# Mutating a minibinder against a Leptospira YhgA-like protein

The target was a putative transposase from Leptospira, a YhgA-like domain-containing protein.

Target sequence: MNGVELKEKLESITLQVTLGVVQRIREGDLEFITHLPGLFSLLLEIEEESKRVAILRKLLLYIYWVRDYKPSELKGILQRSNLDEYKELIVTTAQRLISEGIQQGIEKGKLEDARKMLAKGIDLKTVLEITGLTEKTLKEHGIDVRL

Starting binder: SEEERELAAFRASLSPDAKKIFDKLMKVVKGGKDTKKAKALFAALLSQIHKDTLKKPDNDKENDFVFIKQLIVMYKIYDTIKENEAAN

Predicted complex (target, then binder):
């Protein structure tokens, strides 16, 4: 398969899997988990492993963000998708969410982190870059940006 | 409105190529009639968003969160297309 055909196949597979996840993200737990292994197994058709892993990681992050699955449930899905070799990705994806402060209520956590950073004398520009918040958002939540 | 601000922030997060597709998509979605064209443009936008996110290095942590937020808005657009289709 030449380079043009490989790129077109990667784009087609990526679209099918991502579209399938997005269309179904609000389905009931049983219905979603029933369809997910079939969608994820399409990733095996991606020949470049680094691209396969990148897409899987991004979709796992999205699913973790929107739905309330345990790591054990997602590991079972990878097994049924013949993606069992990527089970450790479940753990690293969860760790990334924690290390970047992306859990339920994350805006609350970012605001509290910003409050603490400003109290320790870290400059406003740096606080906004780290937290991703805006000066407007800080002011709306009663955080004094001049102390 | 809050919806208008969310869509503006979404649009601002898109590459120039993705913005062009988004603008075409929203014109068709606003019209509510040509849902086949809306679905085609939706798929094109999703494809472009994927091309854009995959160009970034794997260690670009902020890129992943931009992508997640983009998919959340894409679901809302998809839901609107479905509502329009049911109304036709």
């Amino acid at each position: 398969m030449n380079g043009v055909e490989l790129k077109e196949k990667l784009e087609s597979i990526t679209l099918q899997v991502t579209l399938g996840v997005v269309q179904r993200i609000r389905e009931g737990d049983l219905e979603f988990i029933t369809h997910l292994p079939g969608l994820f197994s399409l990733l095996l058709e991606i020949e470049e492993e680094s691209k396969r892993v990148a897409i899987l990681r991004k979709l796992l992050l999205y699913i973790y963000w929107v739905r309330d699955y345990k790591p054990s449930e997602l590991k079972g899905i990878l097994q049924r998708s013949n993606l069992d070799e990527y089970k450790e990705l479940i753990v690293t994806t969860a760790q990334r969410l924690i290390s970047e402060g992306i859990q339920q209520g994350i805006e609350k956590g970012k605001l509290e982190d910003a409050r603490k950073m400003l109290a320790k004398g870290i400059d406003l520009k740096t606080v906004l870059e780290i937290t991703g918040l805006t000066e407007k958002t800080l002011k709306e939540h009663g955080i004094d940006v001049r102390l | 409105s809050e919806e208008e601000r969310e869509l503006a922030a979404f649009r601002a997060s898109l590459s120039p190529d993705a913005k062009k597709i988004f603008d075409k998509l929203m014109k068709v979605v606003k019209g509510g009639k040509d849902t086949k064209k809306a679905k085609a443009l939706f798929a094109a936008l999703l494809s472009q968003i994927h091309k854009d996110t995959l160009k970034k290095p794997d260690n670009d942590k902020e890129n992943d969160f931009v992508f997640i937020k983009q998919l959340i808005v894409m679901y809302k657009i998809y839901d609107t297309i479905k509502e329009n289709e049911a109304a036709n």

All structures and binding outcomes here were computed, not measured.

1. Given I68V, the model expected greatly improved binding. On the binder's fourth helix, valine touched the same target residues as isoleucine had, Leu61, Tyr62 and Trp65, while binder Asp58 gained contacts with target Ser50 and Lys51. The smaller side chain may have let the binder settle more closely. This became the running best.

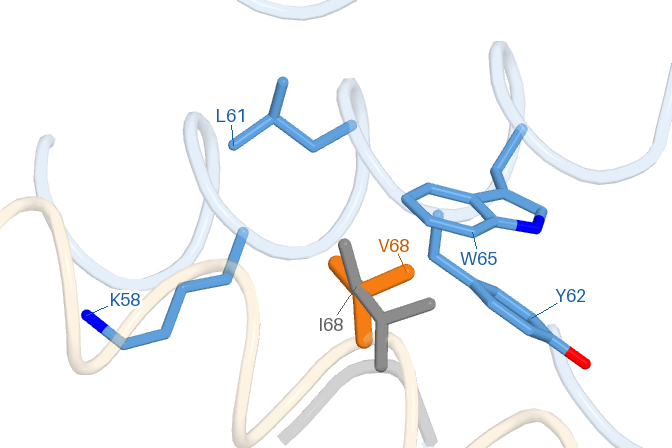
I68V beside target Leu61, Tyr62 and Trp65, with the old side chain gray, the new one orange and target residues blue. Here and below, any dashes link polar atoms that lie close in one sampled model; the text goes by what most predictions agree on, which may be fewer bonds.

2. For this binder, D64W was predicted to hinder binding severely. Binder Asp64 had formed salt bridges with target Arg57, Lys58 and Arg96. With tryptophan, the binder could not be placed reliably, plausibly because a bulky, neutral ring cannot satisfy that positive cluster. Aspartate stayed.

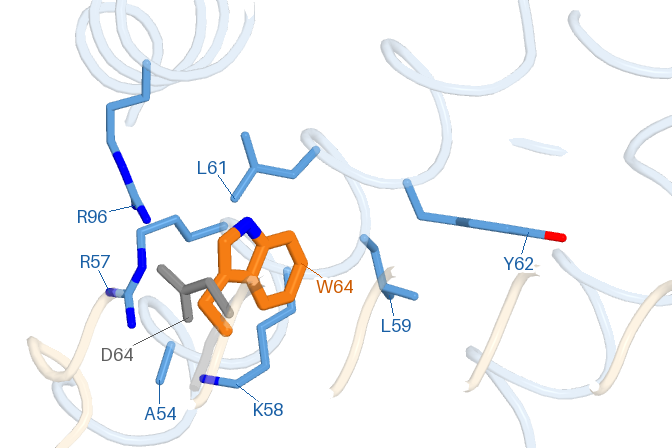
D64W laid onto the earlier pose, near target Arg57, Lys58 and Arg96.

3. With L54V present, the binder's modelled hold loosened sharply. Leucine, on the third helix, had touched target Leu10 and made a backbone hydrogen bond to target Lys51. Valine kept no consistent contact, suggesting it was too short to reach, and was dropped.

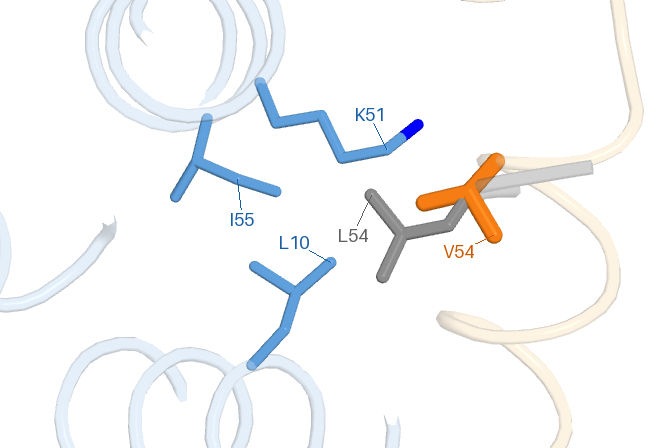
L54V with target Leu10, Lys51 and Ile55.

4. For the D64L variant, predicted binding deteriorated greatly, and no dependable pose emerged. Leucine is much nearer aspartate in size than tryptophan is, so the likely shared problem was losing the negative charge facing target Arg57, Lys58 and Arg96. The running best stood.

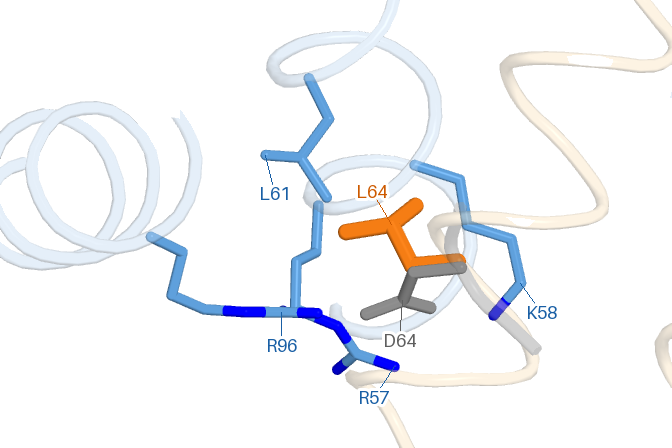
D64L superimposed on the earlier pose, among target Arg57, Lys58, Leu61 and Arg96.

5. Introduced into the binder, I72V left computed affinity about the same. This fourth-helix position kept its contact with target Tyr62 but lost the one with Trp65, which apparently mattered little here. The mutation was not carried forward.

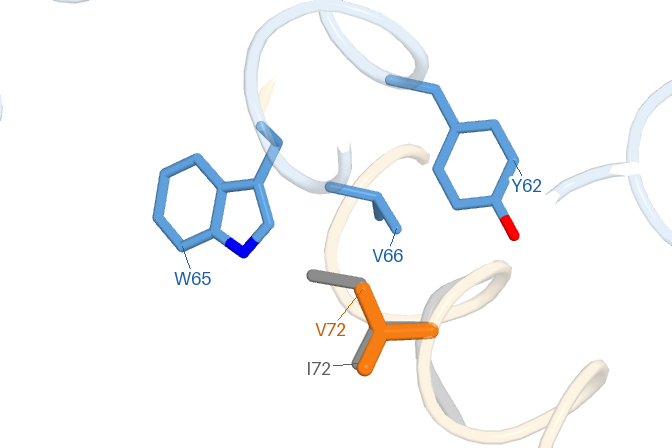
I72V next to target Tyr62, Trp65 and Val66.

6. The predicted effect of Y75N on binding was favorable. Tyrosine, further along the fourth helix, had rested against target Val22, Ile25 and Arg26. Asparagine touched only Ile25, but binder Asp79 gained a salt bridge to Arg26, perhaps because removing the ring gave that arginine room. The mutation was kept.

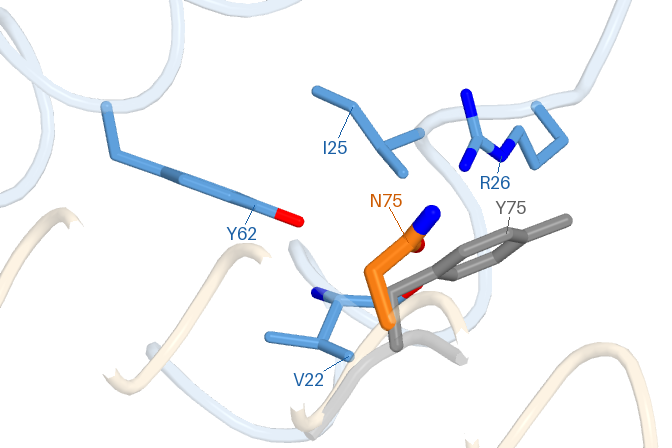
Y75N facing target Val22, Ile25 and Arg26.

7. Given V68P, the model expected diminished binding. Proline retained target Leu61 and Tyr62 and traded Trp65 for Lys58. Contacts appeared elsewhere, though binder Asp64 lost touch with Leu61. Proline's tendency to distort helices may explain more than the contacts do. Valine remained.

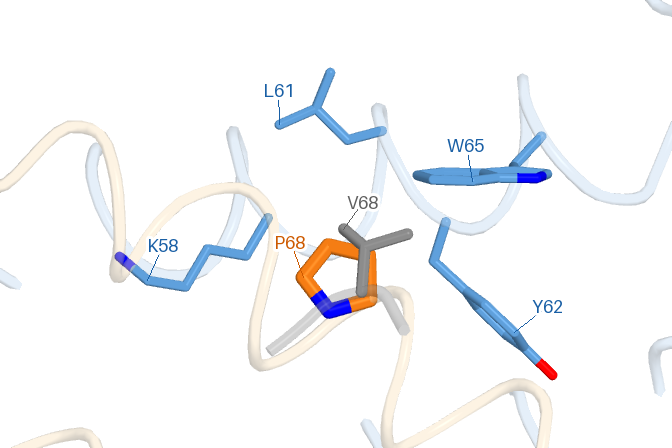
V68P with target Lys58, Leu61, Tyr62 and Trp65.

8. For this binder, D79Q was predicted to help binding. Late in the fourth helix, aspartate's salt bridge to target Arg26 gave way to glutamine lying against the same residue. That exchange does not readily explain the gain. The mutation joined I68V and Y75N in the running best.

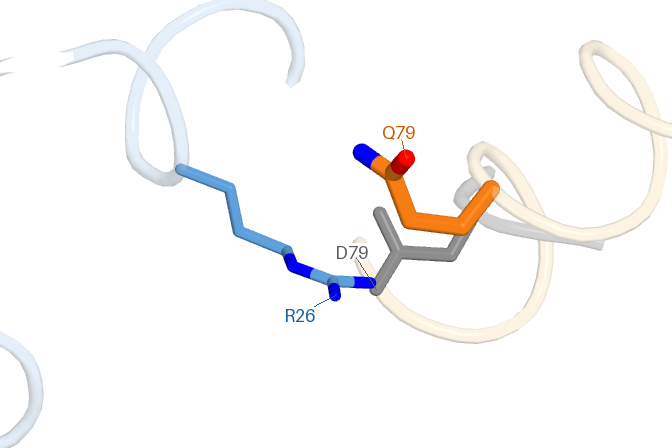
D79Q alongside target Arg26.

9. With D58W present, the binder's computed grip weakened. The loop aspartate had made a hydrogen bond to target Ser50 and a salt bridge to target Lys51. Tryptophan lay against target Ser50, Val53 and Ala54, which seemingly did not repay the loss of those polar bonds. It was set aside.

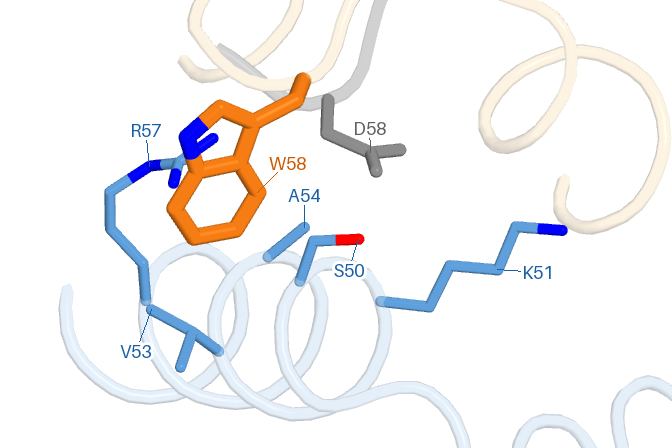
D58W near target Ser50, Lys51, Val53 and Ala54.

10. For the N75Y variant, modelled binding deteriorated. Restoring tyrosine put a ring against target Val22, Ile25 and Arg26, but removed the hydrogen bond that asparagine by now made to the Val22 backbone. As in round 6, a small polar residue seemed the better fit, and asparagine stayed.

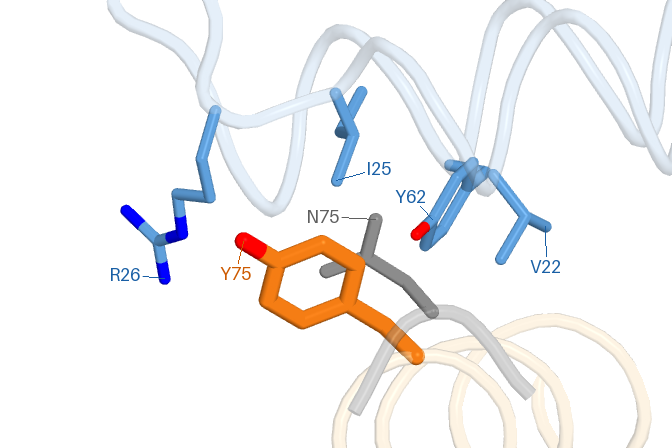
N75Y beside target Val22, Ile25 and Arg26.

11. Introduced into the binder, N59D gave a predicted affinity that was roughly conserved. The loop asparagine had only grazed target Arg57, and aspartate made no lasting contact, so the added charge apparently found no partner. The running best did not change.

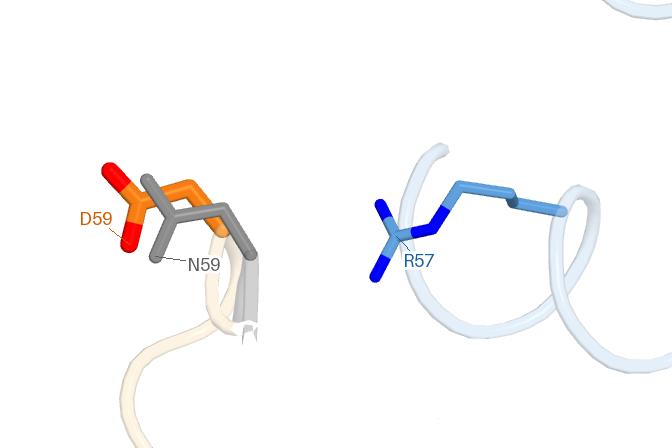
N59D with target Arg57.

12. The computed effect of Y78R on binding was strongly detrimental. Both side chains reached target Gln23 from the fourth helix, but binder Lys61 and Asp64 lost contacts with target Arg96, and binder Asn75 with target Ile25, despite gains elsewhere. The flat ring may have steadied the pose better than a flexible, charged chain. Tyrosine was retained.

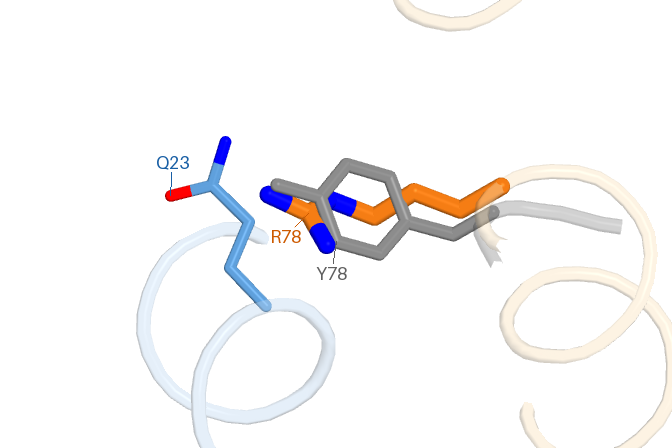
Y78R opposite target Gln23.

13. Given N75F, the model expected greatly diminished binding. Phenylalanine touched target Val22, Ile25 and Arg26 without asparagine's hydrogen bond to the backbone, and binder Gln79 lost contact with Arg26. Like tyrosine, it may have crowded this site. It was not kept.

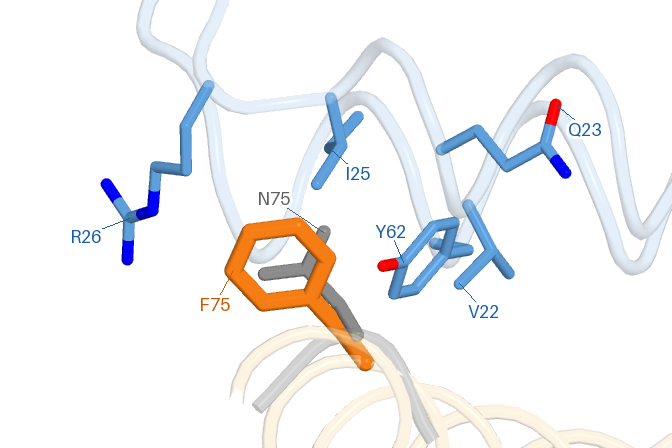
N75F among target Val22, Ile25 and Arg26.

14. For this binder, L46Y was predicted to hinder binding. The third-helix leucine had nestled against target Leu15, Thr18 and Leu19. Tyrosine added hydrogen bonds to Thr18 and Leu19, but surrounding contacts shifted, with binder Phe42 losing Leu19. The larger, more polar residue probably suited this oily patch less well, and leucine stayed.

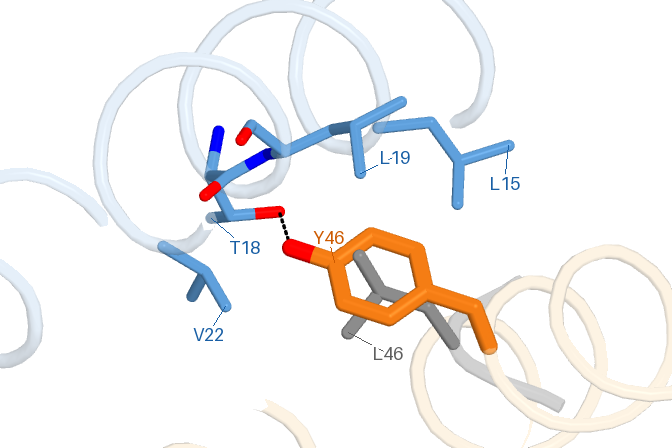
L46Y against target Leu15, Thr18 and Leu19.

15. With F65M present, the binder's expected hold stayed about level. Phenylalanine, on the fourth helix, had touched target Leu61, Trp65, Arg96, Leu97 and Glu100. Methionine kept only Trp65 and Glu100, suggesting that the ring's wider coverage was dispensable. The running best kept phenylalanine.

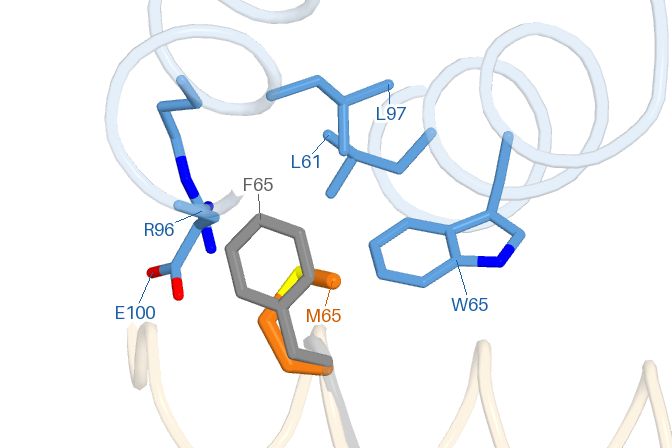
F65M with target Leu61, Trp65, Arg96, Leu97 and Glu100.

16. For the D58Q variant, predicted binding declined. Glutamine touched target Ala54 and hydrogen-bonded to target Lys58, but gave up aspartate's bonds to target Ser50, Lys51 and Arg57. Together with round 9, this suggested that aspartate was worth having despite the like charge of nearby target Glu48. It remained in place.

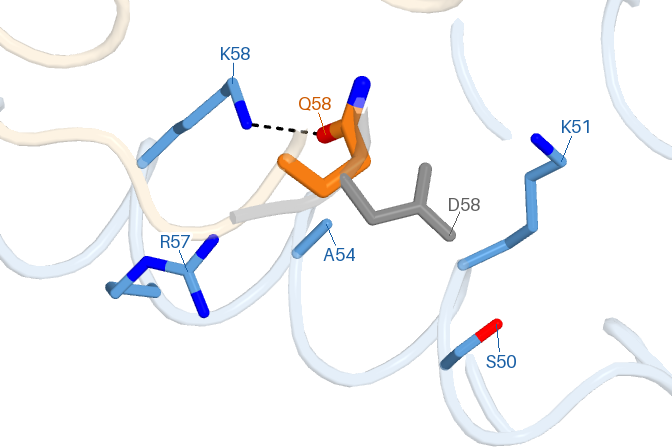
D58Q near target Ser50, Lys51, Ala54, Arg57 and Lys58.

17. Introduced into the binder, H50I improved computed affinity. The third-helix histidine had touched target Thr14 and Thr18, hydrogen-bonding to the latter. Isoleucine lost that bond but touched both and added target Leu15, while binder Leu54 gained target Glu11 and Ile55. Better nonpolar packing likely outweighed the loss, and the mutation was kept.

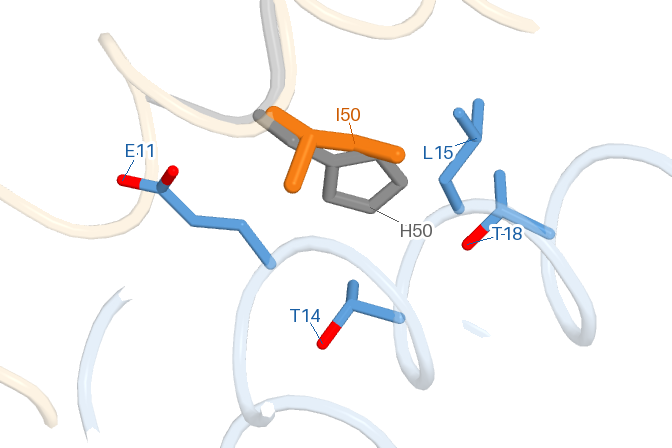
H50I beside target Thr14, Leu15 and Thr18.

The best design overall carried H50I/I68V/Y75N/D79Q. It was predicted to bind far better than the start, with a confidently modelled interface.

Final binder: SEEERELAAFRASLSPDAKKIFDKLMKVVKGGKDTKKAKALFAALLSQIIKDTLKKPDNDKENDFVFVKQLIVMNKIYQTIKENEAAN

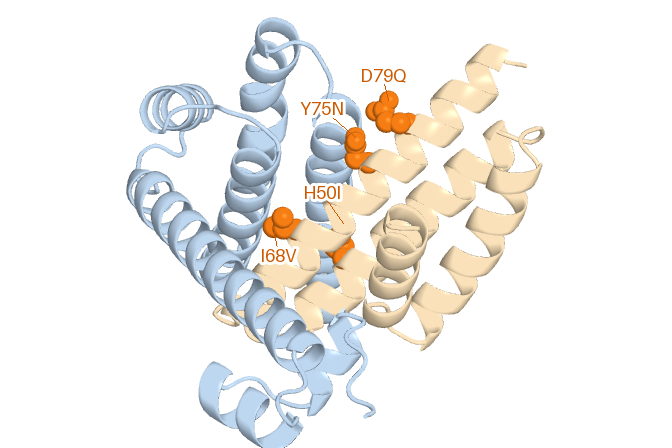
The final complex, with the target pale blue, the binder pale orange and side chains that differ from the start as orange spheres.

Against this target, the predictions favor acidic anchors combined with well-sized nonpolar side chains. Binder Asp64 meets the target's Arg57, Lys58 and Arg96, while binder Asp58 meets its Ser50 and Lys51. On the binder's third helix, they favor aliphatic Leu46 and Ile50 against the target patch around Leu15 and Thr18, with a leucine's reach at position 54. On the fourth, they favor compact Val68 against target Leu61, Tyr62 and Trp65, neutral polar Asn75 and Gln79 around target Arg26, and Tyr78 against target Gln23.

Binder positions 59, 65 and 72 tolerated the modest changes tried. The predictions argue against neutralizing either acidic anchor, shortening Leu54, or placing tyrosine at 46, proline at 68, an aromatic ring at 75 or arginine at 78.